Researcher: What is the target, and where does the binder sit?

Modeller: It is an archaeal PH domain-containing protein. The binder, an antibody Fv, covers a largely helical surface that mixes hydrophobic and charged residues. All structures and binding effects here are computed predictions, not measurements.

Researcher: The target sequence is: MKFTLTKKDIFALNQKIKEHTCFRNEQSLDFALSYARRTENWIKALAYAVRAINLDHVFEDGNKRTTALLIKSYIEYEGYEAYKDKVVKLVADIATNRIKSIKRIEEKIKNVIK

The starting binder is: VH: EVQLVQSGAEVKKPGSSVKVSCKASGGTFSGASISWVRQAPGQGLEWMGAILVKVGRTNYAQKFQGRVTITADESTSTAYMELSSLRSEDTAVYYCARFIYFGDDPQYWGQGTLVTVSS VL: NFMLTQPHSVSESPGKTVTISCTRSSGRAIASNVQWYQQRPGSAPTTVIYERDKRASGVPDRFSGSIDSSSNSASLTISGLKTEDEADYYCQSLFFFFLLAVFGGGTKLTVL

Predicted complex (target, then binder):
Amino acid sequence: MKFTLTKKDIFALNQKIKEHTCFRNEQSLDFALSYARRTENWIKALAYAVRAINLDHVFEDGNKRTTALLIKSYIEYEGYEAYKDKVVKLVADIATNRIKSIKRIEEKIKNVIK
Amino acid sequence: EVQLVQSGAEVKKPGSSVKVSCKASGGTFSGASISWVRQAPGQGLEWMGAILVKVGRTNYAQKFQGRVTITADESTSTAYMELSSLRSEDTAVYYCARFIYFGDDPQYWGQGTLVTVSS
Amino acid sequence: NFMLTQPHSVSESPGKTVTISCTRSSGRAIASNVQWYQQRPGSAPTTVIYERDKRASGVPDRFSGSIDSSSNSASLTISGLKTEDEADYYCQSLFFFFLLAVFGGGTKLTVL
């Protein structure tokens, strides 16, 4: 299934998390979404968005929490269940260890699925 | 407190359009998603689509894609649903509803608007 | 095909407990953001349960919601049934981020 989320969807999610936030690096999100739309693998598509938001600080504030909710929401949309605590830990691990590999991020996303 | 008040009942001919309004009072309108749900006589609830008011994003159920248009006007705190090319099977009560993501009390349904489509 | 399946009808005696199931199609896990609505004849729906297991304001604590991952289902449980609980009940999965809602077909509860 193709990645269906837009930049506006991700911005709206961040605004609900942190009122009055704005883009810090909108172009990184634009690049990530362009790559996300080119694959039929939704986990890989999600990994592009996750990397951009979490490592490139797409937003002024709330990047980690936005990333966590995006992951959980997309997994549930695809019909799976996520371990909430593992999603939070995954987001923290990517940021702390600056994990840039899409393949590694995919593997981590797969590991939060019940 | 938060209320959703819809426009009155309408009688329409096949092939025409109807535009139902949903005015919100109380609470914040711009942070809401407003959904439209219909219910044909003796039938269940059927989701038609929604609008995310702040950014103007819409999504429509595939069944209604191309016939339904959902809009919002922040200045009047009013959402609208327009359904075109009406048929007799479009006879239903049309509800607006405000769904609040992230733990707010989601008890916000409009009173419903009966739209009757008959020759 | 994303569908939510509910029993068409359930009945039970006053004072007893009833459980209404809501199952996602195609063996997929039901999402955690599940609402339950009550609708009496001639009236708009009202929210009973939101976000899986939270009661809406004014709803008695004999109404409870849950999700069972092993059966891919959500449940509405009504204990201490009263005649005023007789209504239609709808489950809903809400995917706010995708601006998408899916309703179950509805369950008619009869209290005999």
């Amino acid at each position: 299934m193709k990645f269906t989320l837009t930049k506006k969807d991700i911005f709206a999610l961040n605004q609900k998390i942190k009122e009055h936030t704005c883009f810090r690096n909108e172009q990184s999100l634009d690049f990530a979404l362009s790559y996300a739309r080119r694959t039929e693998n939704w986990i890989k598509a999600l990994a592009y968005a996750v990397r951009a938001i979490n490592l490139d600080h797409v937003f002024e504030d709330g990047n980690k929490r936005t990333t966590a909710l995006l992951i959980k929401s997309y997994i549930e949309y695809e019909g799976y269940e996520a371990y909430k605590d593992k999603v939070v830990k995954l987001v923290a691990d990517i940021a702390t260890n600056r994990i840039k590999s899409i393949k590694r991020i995919e593997e981590k996303i797969k590991n939060v699925i019940k | 407190e938060v209320q959703l008040v819809q426009s009155g009942a309408e009688v329409k001919k096949p092939g025409s359009s109807v535009k139902v309004s949903c005015k919100a009072s109380g609470g914040t309108f711009s942070g809401a998603s407003i959904s439209w749900v219909r219910q044909a006589p003796g039938q269940g609830l059927e989701w038609m689509g929604a609008i995310l008011v702040k950014v103007g994003r819409t999504n429509y159920a595939q069944k209604f894609q191309g016939r339904v248009t959902i809009t919002a006007d922040e200045s009047t705190s009013t959402a609208y649903m327009e359904l075109s090319s009406l048929r007799s099977e479009d006879t239903a009560v049309y509800y607006c509803a405000r769904f609040i993501y992230f733990g707010d009390d989601p008890q916000y349904w409009g009173q419903g608007t009966l739209v009757t489509v008959s020759s | 095909n994303f569908m939510l399946t509910q029993p068409h009808s359930v009945s039970e005696s006053p004072g007893k407990t009833v459980t209404i199931s809501c199952t996602r199609s195609s063996g997929r896990a039901i999402a955690s953001n599940v609402q339950w609505y009550q609708q009496r004849p001639g009236s708009a729906p009202t929210t009973v349960i939101y976000e899986r297991d939270k009661r809406a304001s004014g709803v008695p604590d004999r109404f409870s919601g849950s999700i069972d991952s092993s059966s891919n289902s959500a449940s509405l449980t009504i204990s201490g049934l009263k005649t005023e609980d007789e209504a239609d009940y709808y489950c809903q999965s809400l995917f706010f981020f995708f601006l998408l809602a899916v309703f179950g077909g509805g369950t008619k509860l009869t209290v005999l």

HC and LC mark the binder's heavy and light chains, each numbered sequentially; unprefixed residues are the target's. Is binding diminished in the HC V55I + LC F97L variant?

Modeller: No, predicted binding is greatly enhanced. In CDR-H2, HC V55 only grazes K8, whereas isoleucine rests against F11 and A12. In CDR-L3, LC L97 keeps the phenylalanine's contacts with L5 and S73, loses D9, I10, L13 and L70, and adds Y74. Leucine may fit this hydrophobic patch more comfortably, though either replacement could be responsible. This becomes the parent sequence.

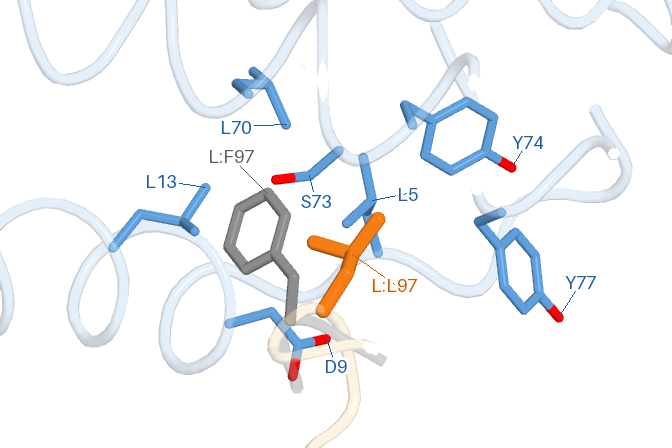
LC F97L, with the old side chain gray, the new one orange, and target residues including L5, S73 and Y74 blue. In every panel, a dashed line is a polar contact in that particular model; the discussion ignores those that don't recur across predictions.

Researcher: What is the net effect of HC I55D + LC F98R?

Modeller: A large predicted loss in binding. In the parent sequence, HC I55 meets F11 and A12, while LC F98 in CDR-L3 meets T4, L5, D9 and Y77. The variant cannot be placed reliably, but charges plausibly suit these largely nonpolar contacts poorly.

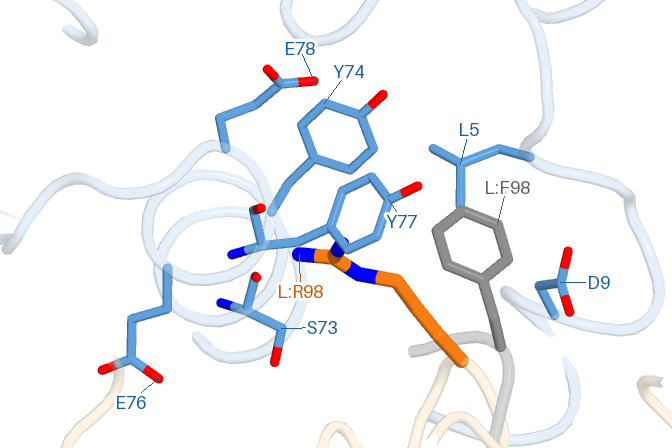
LC F98R overlaid on the parent's pose, near L5, D9, Y74 and Y77.

Researcher: Describe the change in affinity from HC R57K + LC F96R.

Modeller: Predicted affinity falls. HC K57 preserves the CDR-H2 salt bridge to D9. LC R96 reaches L69 but gives up the ring's contacts with A12, L13 and K16, and HC K54 leaves Q15. Lost packing seems the likelier cause, so the parent sequence stays.

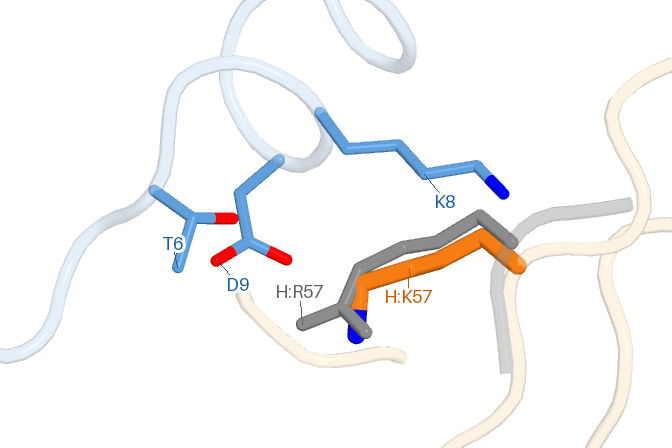
HC R57K beside T6, K8 and D9.

Researcher: Could HC G56D + LC A29S cost the binder some grip?

Modeller: No, the modelled grip tightens. HC G56 has no stable contact, whereas HC D56 forms a backbone hydrogen bond with K8, whose positive charge may also suit aspartate. In CDR-L1, LC S29 keeps the backbone bond to G79 and, along with LC R28, gains contact with Y80. Both replacements carry forward.

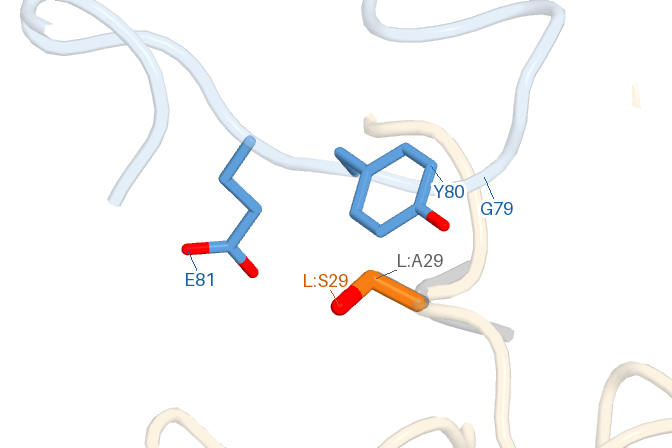
LC A29S beside G79, Y80 and E81.

Researcher: Is binding diminished with HC I55T + HC F102Y + LC F96H?

Modeller: No, it is predicted to be enhanced. In CDR-H3, HC F102 touches only K16; tyrosine also reaches L13 and L69 and hydrogen-bonds to S73. HC Y101 gains A12 and K16, and LC L97 gains L70. Meanwhile, HC T55 trades K8, F11 and A12 for a glancing touch on Q15, HC D56 loses its K8 bond, and LC H96 lets go of A12 and L13. A ring anchored by its hydroxyl may outweigh these losses, though its effect is not isolated. This is the new parent sequence.

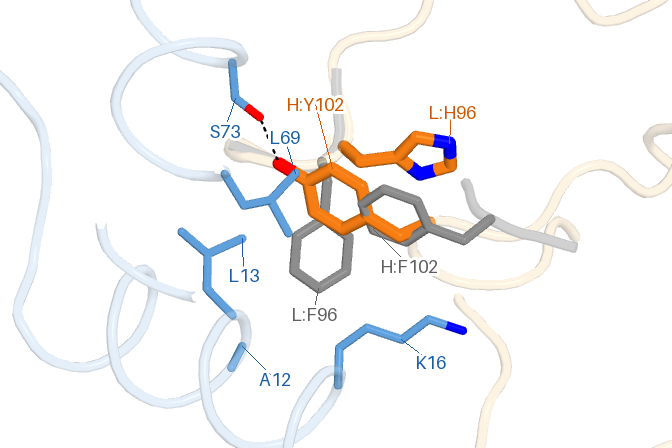
HC F102Y + LC F96H with A12, L13, K16, L69 and S73.

Researcher: What is the net effect of HC K54L + HC Y101W + HC Y102V?

Modeller: A large net loss in computed binding. HC L54 still touches Q15, but HC W101 keeps K16 without A12, and HC V102 makes no lasting contact. Valine probably lacks the reach for L13 and L69, and it has no hydroxyl for S73.

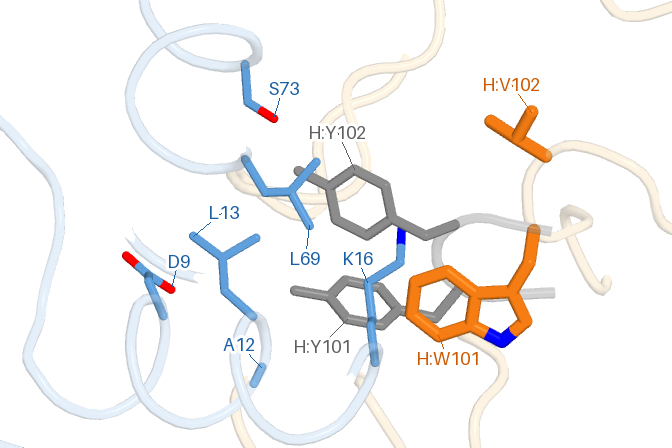
HC Y101W + HC Y102V with A12, L13, K16 and S73.

Researcher: How does affinity change with LC L97F + LC F98Y?

Modeller: Predicted affinity falls sharply. In the parent sequence, LC L97 nestles among L5, L13, L70, S73 and Y74, and LC F98 lies against L5, Y74 and Y77. Extra bulk may crowd this patch, but no dependable structure emerges to show it.

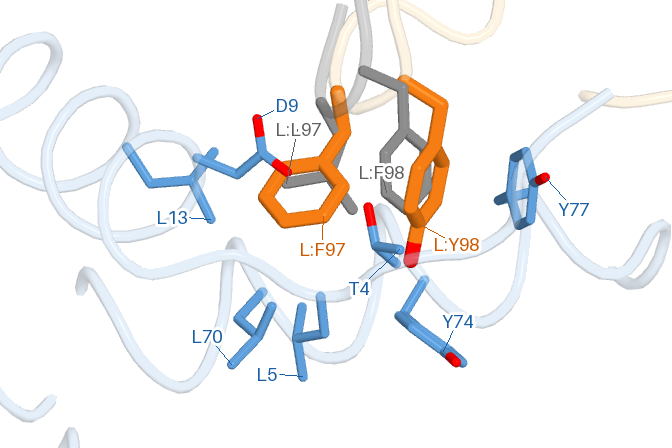
LC L97F + LC F98Y with L5, L70, Y74 and Y77.

Researcher: Could HC T55D + LC F98I loosen the grip?

Modeller: Yes, the predicted grip loosens greatly, and the binding arrangement becomes uncertain. HC T55 has little contact to lose, although a new charge could carry its own cost. Isoleucine remains hydrophobic but lacks the flat ring that LC F98 offers Y74 and Y77.

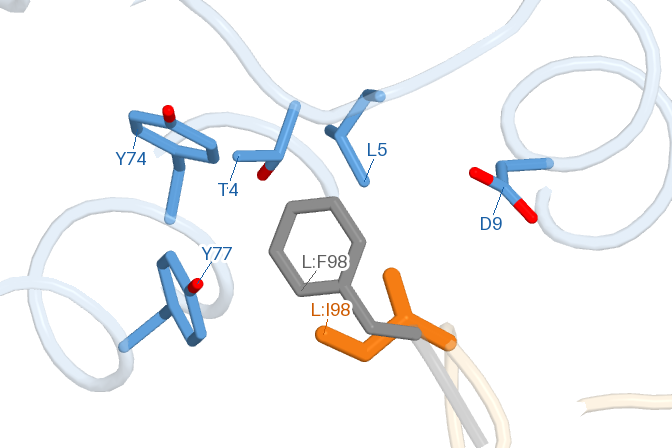
LC F98I with L5, Y74 and Y77.

Researcher: Is binding diminished in the LC S29L + LC L97F variant?

Modeller: Yes, greatly, according to the prediction. With no trustworthy placement, the fate of the bond from LC S29 to G79 is unknown. Restoring LC F97 again accompanies a loss, consistent with leucine fitting better between L5 and Y74.

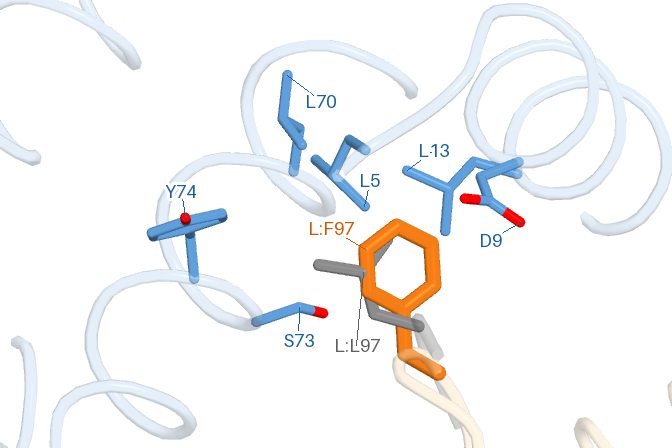
LC L97F with L5, L13, L70 and Y74.

Researcher: What is the net effect of HC T55I + HC Y101W + LC L100Y?

Modeller: A large predicted loss. HC I55 regains F11 and A12, LC Y100 adds F3 while keeping Y77, and HC W101 exchanges packing against K16 for a backbone hydrogen bond. However, HC Y102 loses L13 and its bond to S73. The bulky tryptophan may displace its neighbour at a cost the added contacts cannot repay.

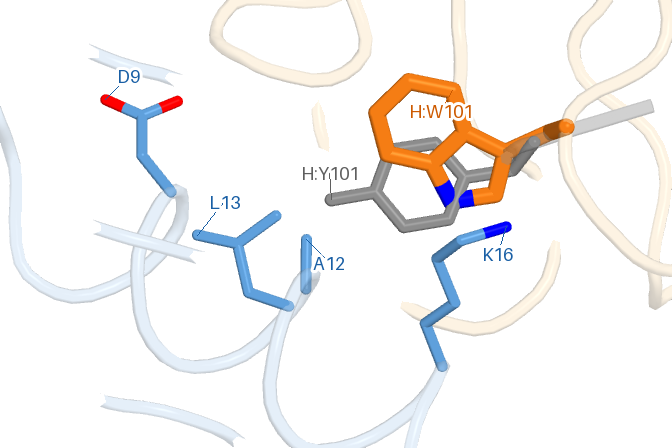
HC Y101W with D9, A12, L13 and K16.

Researcher: Describe the change in affinity from LC R28G + LC F98W.

Modeller: Predicted affinity drops steeply, and the new contacts cannot be assigned. Glycine removes a side chain that hydrogen-bonds to the E78 backbone and lies along G79 and Y80. Tryptophan may also be too large for the space LC F98 fills.

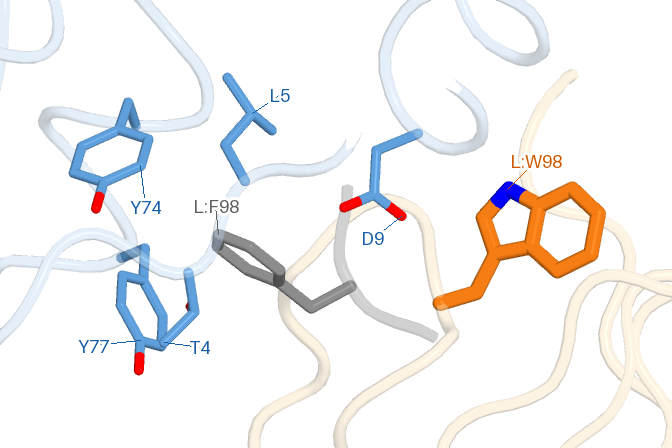
LC F98W overlaid on the parent's pose, near L5, Y74 and Y77.

Researcher: Could HC Y101W + HC Y102V + LC R28K cost some grip?

Modeller: Yes, the modelled grip is far looser. LC K28 retains E78 and G79 but loses Y80. HC W101 and HC V102 both touch only K16, abandoning A12, L13, L69 and S73. This again suggests that the paired tyrosines matter.

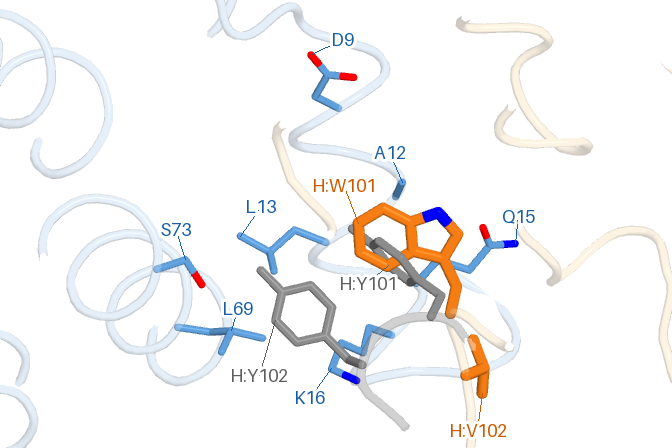
HC Y101W + HC Y102V with A12, K16, L69 and S73.

Researcher: Is binding diminished with LC R28Y + LC F98Y?

Modeller: Yes, predicted binding is much diminished. Tyrosine may fail to reproduce the bond from LC R28 to E78, and the hydroxyl of LC Y98 may sit badly near L5 and Y74. Without a reliable structure, both remain inferences.

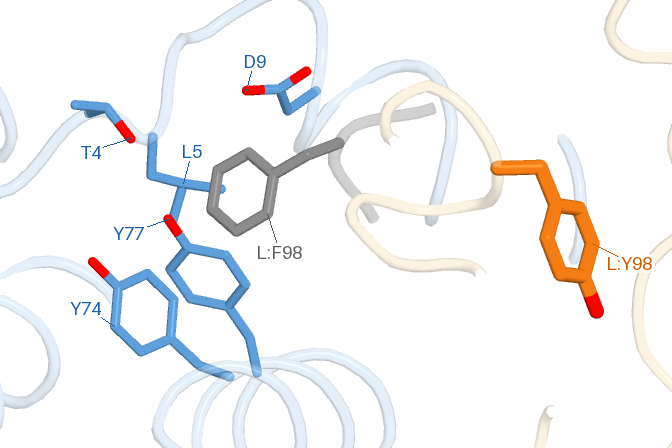
LC F98Y overlaid on the parent's pose, near L5, Y74 and Y77.

Researcher: What is the net effect of HC K54E + HC Y102L?

Modeller: A large loss in expected binding. HC E54 hydrogen-bonds to Q15 where lysine leans against it. HC L102 keeps L13 and K16 but loses L69 and the S73 bond, while HC Y101 loses K16 and LC L97 loses Y74. Hydrophobicity alone seems a poor substitute for HC Y102, though the charge reversal may contribute.

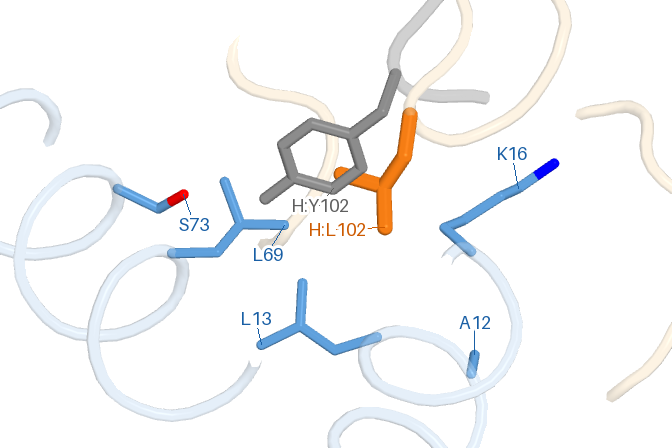
HC Y102L with L13, K16, L69 and S73.

Researcher: Which design is best overall?

Modeller: The one carrying HC V55T + HC G56D + HC F102Y + LC A29S + LC F96H + LC F97L. It is predicted to bind far better than the start, with a confidently modelled interface: VH: EVQLVQSGAEVKKPGSSVKVSCKASGGTFSGASISWVRQAPGQGLEWMGAILVKTDRTNYAQKFQGRVTITADESTSTAYMELSSLRSEDTAVYYCARFIYYGDDPQYWGQGTLVTVSS VL: NFMLTQPHSVSESPGKTVTISCTRSSGRSIASNVQWYQQRPGSAPTTVIYERDKRASGVPDRFSGSIDSSSNSASLTISGLKTEDEADYYCQSLFHLFLLAVFGGGTKLTVL

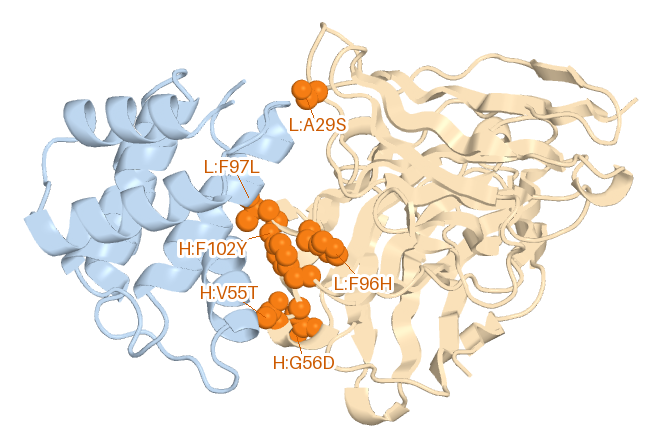
The final complex, with the target pale blue, the binder pale orange, and side chains that differ from the start as orange spheres.

Researcher: What does this target want from a binder?

Modeller: The predictions favor a closely fitted hydrophobic centre: LC L97 among L5, L13, L70 and Y74, the plain ring of LC F98 against L5, Y74 and Y77, and LC F95 and LC L100 on Y77. They also favor tyrosines in CDR-H3, with HC Y101 on A12 and K16, and HC Y102 spanning L13, K16 and L69 while bonding to S73. At the edges, HC R57 pairs with D9, and LC R24, LC R28 and LC S29 hold the backbone from Y77 to G79.

The predictions disfavor enlarging LC L97 or HC Y101, making HC Y102 aliphatic, or swapping LC F98 for a charged, branched or larger side chain. Because replacements always come in combination, these preferences are inferred from recurring patterns.